# Minibinder design against an MHC class I-like protein

The target was an MHC class I-like antigen recognition-like domain-containing protein from Clupeocephala, possibly a single domain of it.

Target sequence: MFHLLTCFLTPFSHVSLQINTLYTTFTLSKDVALPGIYEFTALGLLDDQEIDYYNSQEQVKVPKQDWMKEKLQPDYWDKGTQSRKSKEQWFKVNVDILMQRMGHNQTG

Starting binder: MSRLIVILIEFPDGAVYLIIGRSRRRLAAARRRVVRAHRRDAPLRSEPGVPILRRRRGAPPRGFELVDPDRPVVIVFPPP

Predicted complex (target, then binder):
């Protein structure tokens, strides 16, 4: 819907229908030494817009957009937090297995 | 020093991509390539030093080699 107005305001481009892409990116990095970089994060995205976030230090899933905060009930955030805690444990176990199969030992 | 970073990307259609490497900059670039390819329903193409491996969903992690320590490996778990 809103892209129709954008298309009318773009005089040198043809109209292109854009399908929004929803995805979650999970990151695990061992032995983090940089400020603001956590061992495990989960970031939900709708195209380029961050919508929710979890990190291993705070261990709570939080909204990144006001409409997410307003639209979703508190139990969504509680269940999301528990799901991300489980995912964090899964990653810690499975990344260790992966590294052993690569012939790498964890250093540092 | 082994600062191996693992990124997993889940899409609602069930596709999963696992990106493994040591460089945050190159991992971010690989993530962008994965998202762009998935959005366009296009095959993810290999680049030199960036192997692409395909795995079934639920399969246990398997060993692999980083051919270039600065370039990631991408593992594709296609949707069911």
């Amino acid at each position: 819907m809103f892209h129709l107005l954008t298309c009318f305001l773009t005089p040198f481009s043809h109209v292109s229908l854009q399908i929004n892409t929803l995805y979650t990116t999970f990151t695990l990095s061992k032995d983090v030494a940089l400020p603001g970089i956590y061992e495990f994060t989960a970031l939900g995205l709708l195209d380029d817009q961050e919508i929710d976030y979890y990190n291993s230090q705070e261990q709570v899933k939080v909204p990144k957009q006001d409409w997410m905060k307003e639209k979703l009930q508190p139990d969504y955030w509680d269940k999301g937090t528990q799901s991300r805690k489980s995912k964090e444990q899964w990653f810690k176990v499975n990344v260790d297995i992966l590294m052993q199969r690569m012939g790498h030992n964890q250093t540092g | 020093m082994s600062r191996l970073i693992v990124i997993l990307i889940e899409f609602p259609d069930g596709a999963v991509y696992l990106i493994i490497g040591r460089s945050r900059r190159r991992l971010a670039a690989a993530r962008r390539r994965v998202v762009r390819a998935h959005r366009r329903d296009a095959p993810l193409r290999s680049e030199p030093g960036v192997p692409i491996l395909r795995r079934r969903r639920g399969a246990p992690p398997r060993g692999f080699e980083l051919v270039d320590p600065d370039r990631p490996v991408v593992i594709v778990f296609p949707p069911p």

Every structure and binding outcome described here was computed rather than measured.

## Variant 1: S2T+L4G+I5V

Predicted binding was greatly improved over the starting binder. In the binder's first strand, L4 had rested against target helix residues M99 and M102, whereas G4 formed a backbone hydrogen bond with target K30. V5 settled against target S29, which I5 had only grazed, and loop position 2 remained free. The binder moved, bringing its V6 against target F91 and L98 and its I20 against M99. Removing the leucine may have let the two strands pair further, though no mutation was tested alone. This variant became the reference.

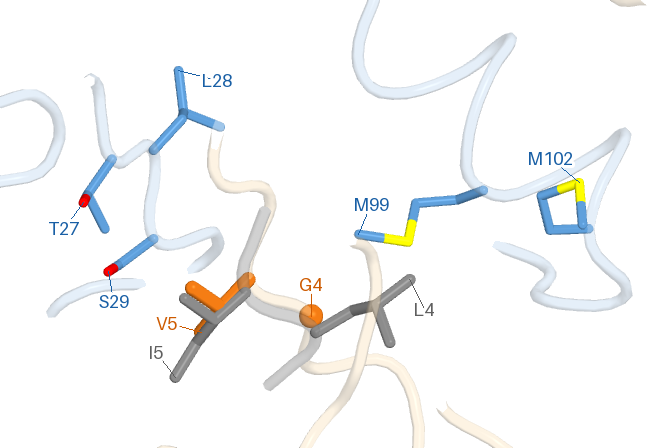
L4G and I5V near target S29, M99 and M102, with old side chains in gray, new ones in orange and target residues in blue. Throughout, dashed lines are the polar contacts of just the one model drawn; a bond that most other predictions lack is treated as absent in the text.

## Variant 2: V6F+E10W+P12V

These mutations were expected to reduce affinity sharply. Binder V6 had bonded to the backbone of target L28 and touched F91 and L98, but F6 met only T27. W10 lost the glutamate's backbone bond to target T24, contact with F26 and salt bridge to K87, while V12 left target L22. The binder was displaced, plausibly because the large rings disrupted strand pairing. The reference was kept.

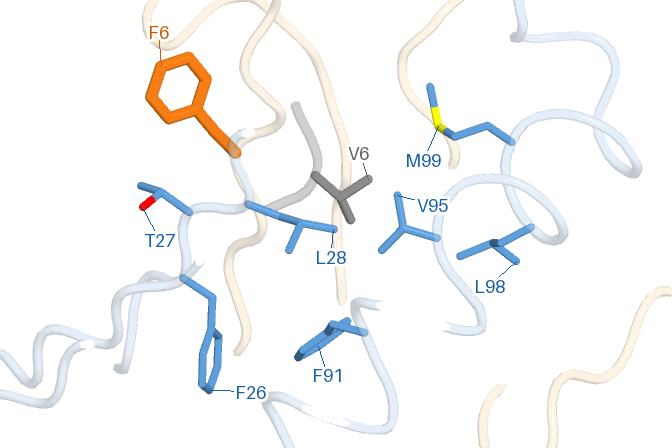
V6F among target T27, L28, F91 and L98.

## Variant 3: G4A+L8M+V35Q+F77R

Predicted binding fell far below the reference, and the set was dropped. Binder A4 and M8 kept their backbone bonds and added contacts with target M99 and K87, respectively, while helix residue Q35 hydrogen-bonded to target Y23. However, the binder moved, and loop residue R77 abandoned target W90, N94, I97 and L98. A charged side chain probably suited that largely hydrophobic patch poorly.

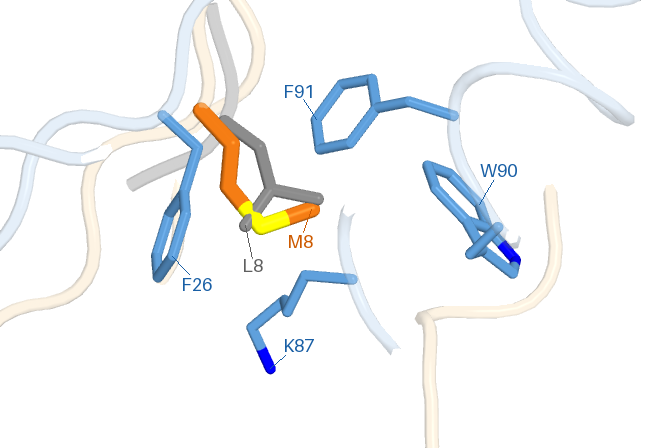
L8M beside target F26, K87, W90 and F91.

## Variant 4: I7Q+F11L+L18I+I75V

Predicted binding was essentially unchanged. Binder Q7 hydrogen-bonded to target T27, which isoleucine had only brushed, and I18 preserved the contact with target L98. The smaller L11 held target Y23 but lost T21, and V75 held R101 but lost M102. Gains and losses may have cancelled, and the reference stayed.

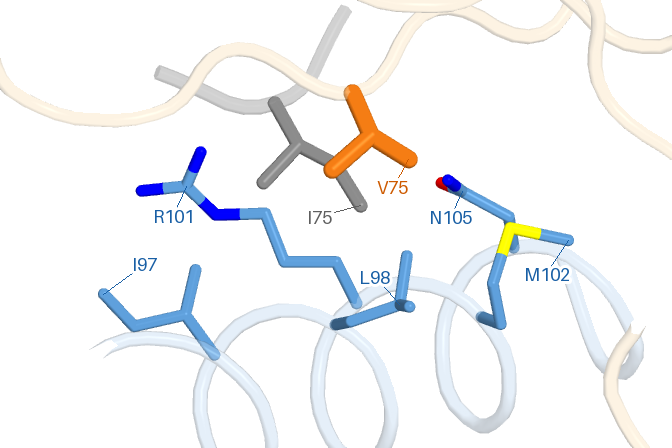
I75V next to target L98, R101 and M102.

## Variant 5: D13N+R22H+P51L+F64M

This combination was expected to hurt binding badly. Binder loop positions 13 and 22 had no stable target contact before or after. L51 lost the proline's contact with target M102, which M64 picked up. As the binder repositioned, its V6 left target F91 and L98, and its E10 left F26. Loosening along the first strand may explain the result. None of the mutations was kept.

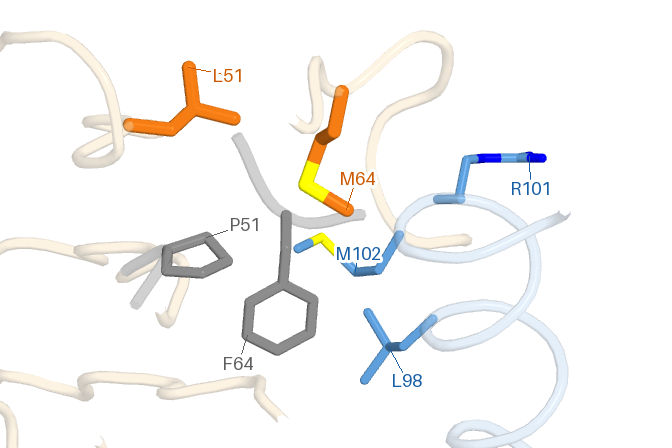
F64M and P51L near target L98, R101 and M102, with the old binder overlaid on the new pose.

## Variant 6: T2S+I7Q+F77L+P79R

This set was expected to enhance affinity. Binder Q7 hydrogen-bonded to target T25 and T27, its amide suiting their hydroxyl groups. L77 kept target W90, N94 and L98 but released I97, while S2 and R79 only skimmed the target. At the binder's tail, the backbones of P78 and P80 gained hydrogen bonds to target W90 and K87. Since I7Q had also appeared in neutral variant 4, the tail may have contributed. All four mutations were carried into the new reference.

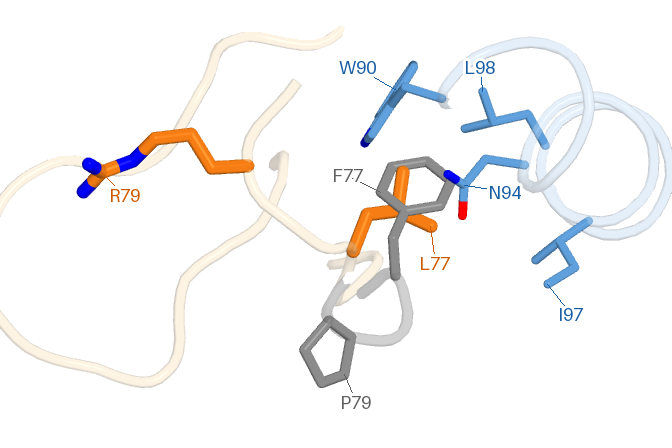
F77L and P79R by target W90, N94, I97 and L98.

## Variant 7: F11Y+I20E+L53I

Predicted binding was strongly reduced. Binder I20, in the second strand, had lain against target L98, M99 and M102, but E20 retained only M99. I53 lost target M102, and Y11 kept Y23 but lost T21. A carboxylate against the hydrophobic helix face was a likely cost. The reference was retained.

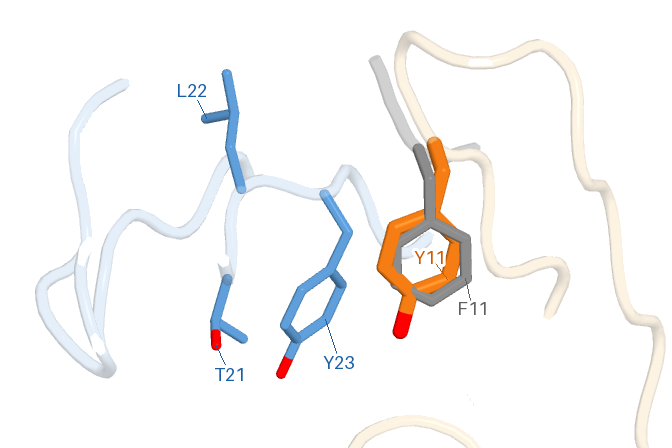
F11Y beside target T21, L22 and Y23.

## Variant 8: G4R+V5R+E10D+P80A

A large loss of affinity was predicted, so the reference stood. Binder R4 reached target M99 and H104 but gave up the backbone bond to K30, while R5 hydrogen-bonded to target S29. D10 still paired with target T24, yet was apparently too short to reach F26 or K87. A80 lost target K87 and W90. The new arginine contacts evidently did not compensate.

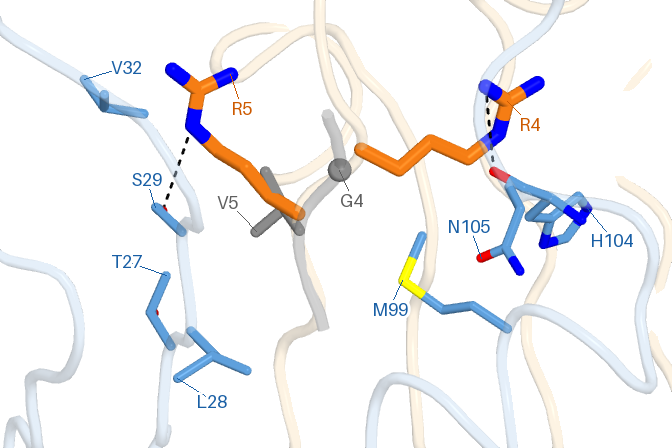
G4R and V5R near target S29, M99 and H104.

## Variant 9: I9R+P51S+I75L+P78D

The mutations were expected to hurt considerably and were discarded. Binder R9 and S51 kept their contacts and added hydrogen bonds to target T25 and H104, respectively, and L75 added L98. In contrast, D78 lost the backbone bond to target W90, binder L77 left N94, and Q7 lost its bond to T25. A looser tail may have mattered, but the contacts did not clearly explain so large a drop.

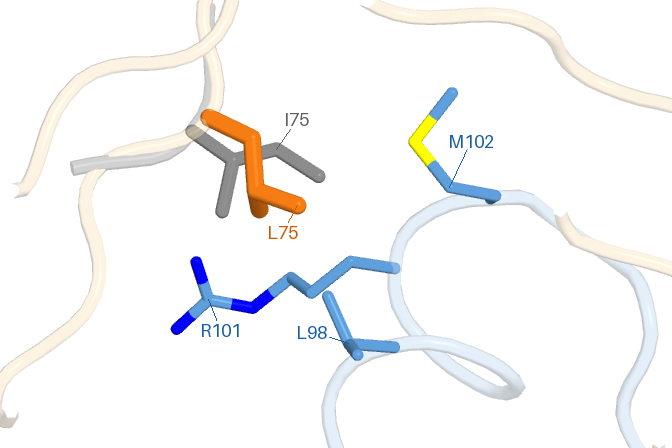
I75L by target L98, R101 and M102, with the old binder overlaid on the new pose.

## Variant 10: Q7R+I9L+I75A+R79Q

Predicted binding was reduced. Binder R7 bonded to target T27 but not T25, which L9 now touched alongside Y23. A75 lost target M102 and scarcely reached R101, suggesting that alanine was too small there. Q79 grazed target W90 as arginine had, while binder P80 lost its bond to K87. The reference did not change.

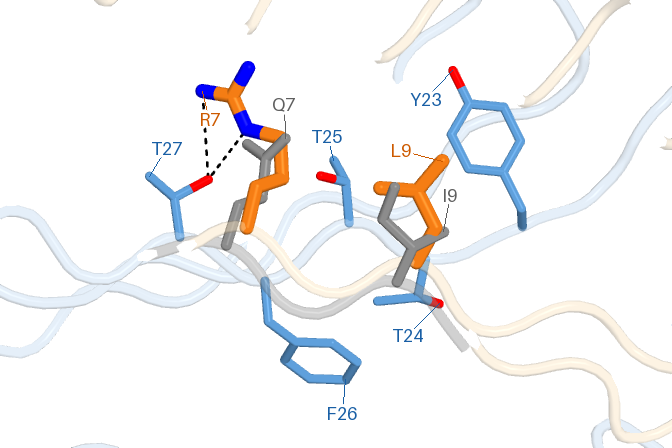
Q7R and I9L along target Y23, T25 and T27.

## Variant 11: V5I+I20V+V35F+L66Y

This variant was expected to bind far more weakly and was set aside. In the reference, binder I20 and L66 both met target M102, helix residue V35 met T21 and Y23, and V5 lay lightly along the target strand. The variant could not be placed reliably on the target, so there were no new contacts to explain the result.

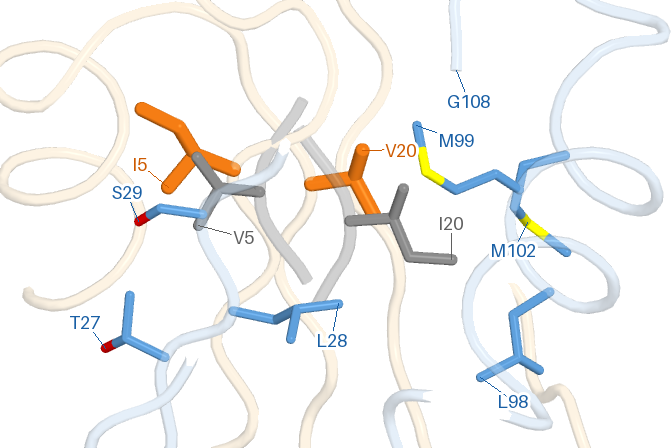
I20V and V5I with target S29, L98, M99 and M102.

## Variant 12: E10K+P51I+L77F

These changes were expected to hurt binding. Binder K10 kept the backbone bond to target T24 but lost F26 and the salt bridge to K87, whose charge it now shared. I51 still touched target M102. F77 regained target I97, but the tail's bonds to W90 and K87 disappeared. Either the charge reversal or the loosened tail could have been responsible. The reference remained in place.

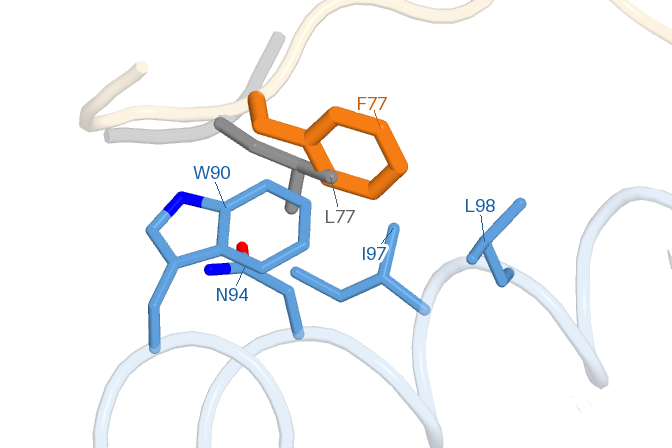
L77F against target W90, N94, I97 and L98.

## Variant 13: R3M+V35E+R39M+L77F

Predicted affinity dropped steeply. In the binder's helix, E35 kept target T21 and Y23 but sat near D48, a probable source of repulsion. M39 gained a firmer contact with target T21, and M3 stayed peripheral. Unlike in variant 12, F77 lost its target contacts, and binder P78 again lost its bond to W90. The set was not adopted.

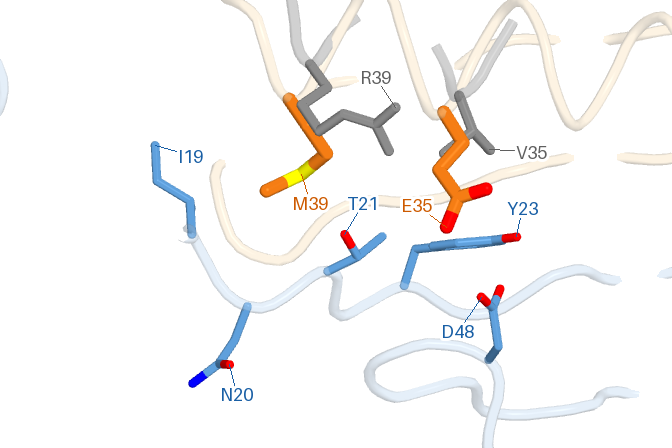
V35E and R39M near target T21, Y23 and D48.

## Variant 14: G4Y+R31M+L66N+P80D

The reference was kept because predicted binding was much reduced. Binder Y4 preserved the backbone bond to target K30, touched V95 and M99, and hydrogen-bonded to D96. M31 traded a hydrogen bond to target Y23 for contact with T25. N66 left target M102, and D80 left K87 and W90. The binder also moved, pulling its V6 off target F91 and M99, so lost hydrophobic contact may have outweighed the tyrosine's additions.

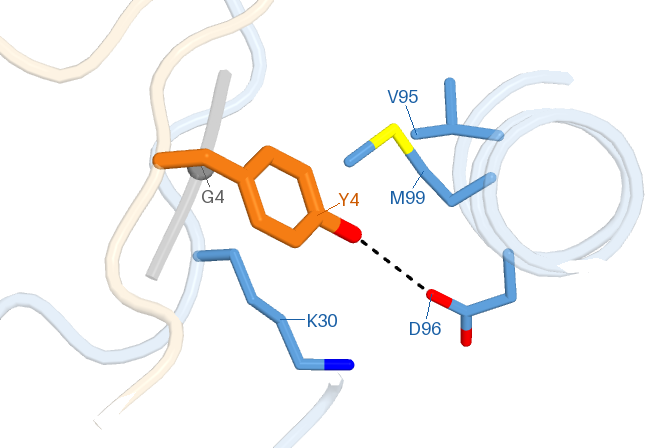
G4Y among target K30, V95, D96 and M99.

## Variant 15: E10I+P12I+I75D+P80Y

This set was expected to reduce affinity substantially. Binder I10 lost target T24, F26 and K87 and touched T25 instead, while I12 moved from L22 to T21 and Y23. D75 left target R101 and M102, though Y80 engaged K87, W90 and F91. The strand pairing slipped by one residue, with binder Q7 replacing V6 opposite target L28, which probably turned hydrophobic side chains away from the target helix. The mutations were dropped.

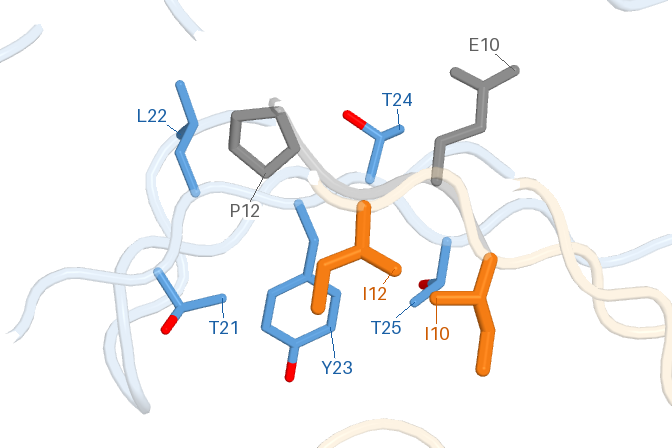
E10I and P12I along target T21 to T25, with the old binder overlaid on the new pose.

## Variant 16: V5I+V35A+I75V+R79P

No real change in binding was predicted. Binder I5 remained marginal, and A35 kept target Y23 while losing T21. V75 held target R101 and exchanged M102 for L98. The backbone of P79 bonded to target W90, while binder P80 lost its bond to K87. These modest trades appeared to balance, and the reference stayed.

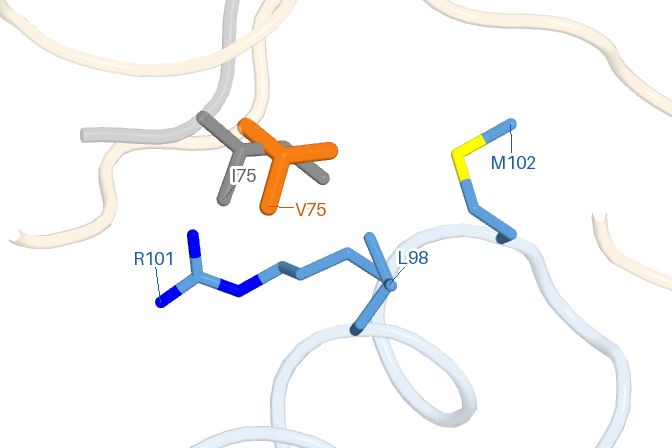
I75V beside target L98, R101 and M102.

## Variant 17: L8I+L18W+R79A

Predicted binding was markedly reduced. Binder I8 kept target F26 and F91 but no longer reached W90. W18 extended beyond target L98 to W90 and V95, and A79 lost the arginine's light touch on W90. The binder moved, separating its V6 from target F91 and its P51 from M102. The altered side-chain shapes may have fitted the hydrophobic center poorly. Nothing was carried forward.

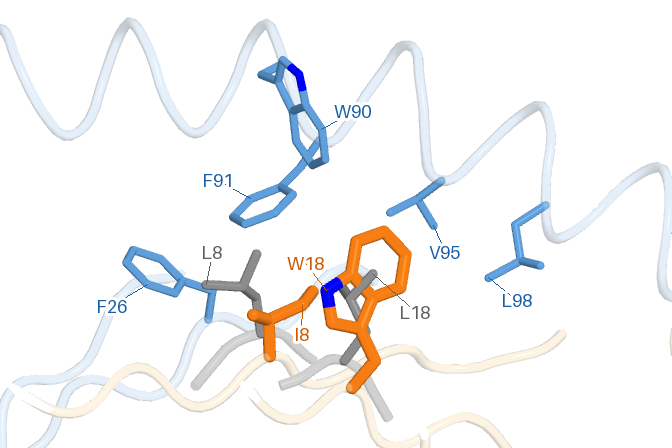
L8I and L18W near target F26, W90, F91, V95 and L98.

## Variant 18: L8I+I9V+L53R

These mutations were expected to hurt binding severely, leaving the reference as it was. Binder I8 again lost target W90, V9 kept Y23, and R53 moved from M102 to the like-charged R101. With the binder displaced, its V6 left target F91 and M99, and its Q7 lost the bond to T25. The resemblance to variant 17 implicated L8I without isolating it.

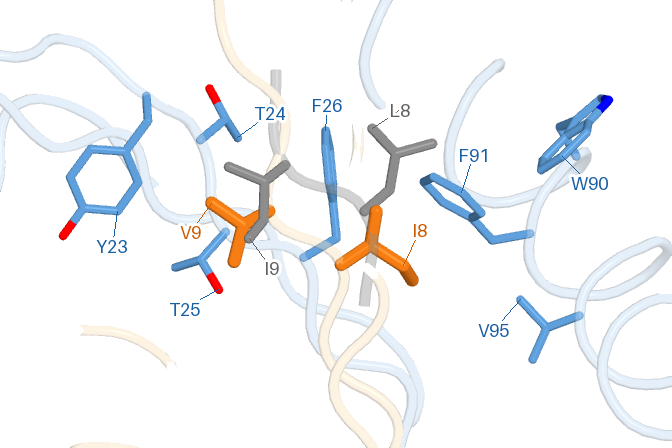
L8I and I9V by target Y23, F26, W90 and F91.

## Final design

Variant 6 was the best overall, with a confidently modelled interface and predicted binding far above the start. Its net mutations were L4G+I5V+I7Q+F77L+P79R.

Final binder: MSRGVVQLIEFPDGAVYLIIGRSRRRLAAARRRVVRAHRRDAPLRSEPGVPILRRRRGAPPRGFELVDPDRPVVIVLPRP

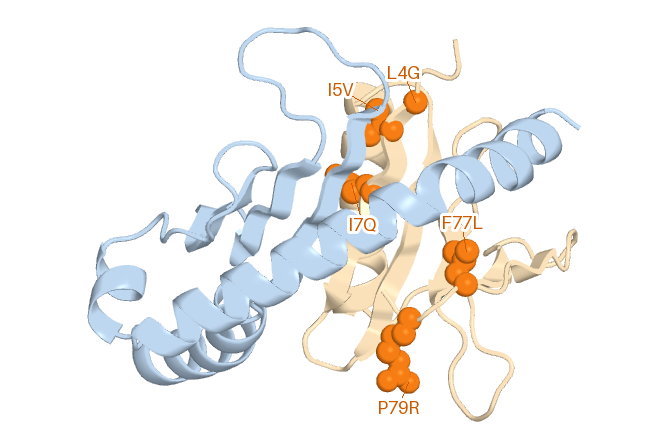
The final complex, with the target in pale blue, the binder in pale orange and side chains differing from the start as orange spheres.

## What the predictions favored

The predictions favored a binder strand paired in register with the target's, with binder G4, V6, L8 and E10 bonded to the backbones of target K30, L28, F26 and T24. Along it, they preferred glycine at 4, valine at 6 and leucine at 8 against target F26, W90 and F91. Glutamine at 7 suited target T25 and T27, and glutamate at 10 reached K87. Binder I9, F11 and V35 provided hydrophobic cover for target Y23.

The target's helical face around L98, M99 and M102 favored aliphatic side chains at binder positions 18, 20, 53, 66 and 75, with valine apparently tolerated at 75. Binder L77, P78 and P80 held the tail against target W90.

Because mutations always came in groups, individual preferences remained inferences. The predictions argued against bulk at binder positions 4 and 6, isoleucine at 8, replacing E10, an acidic residue near target D48, and charges at binder 20, 53, 75 or 77. Extra contacts did not pay off when the strand pairing, hydrophobic center or tail was disturbed.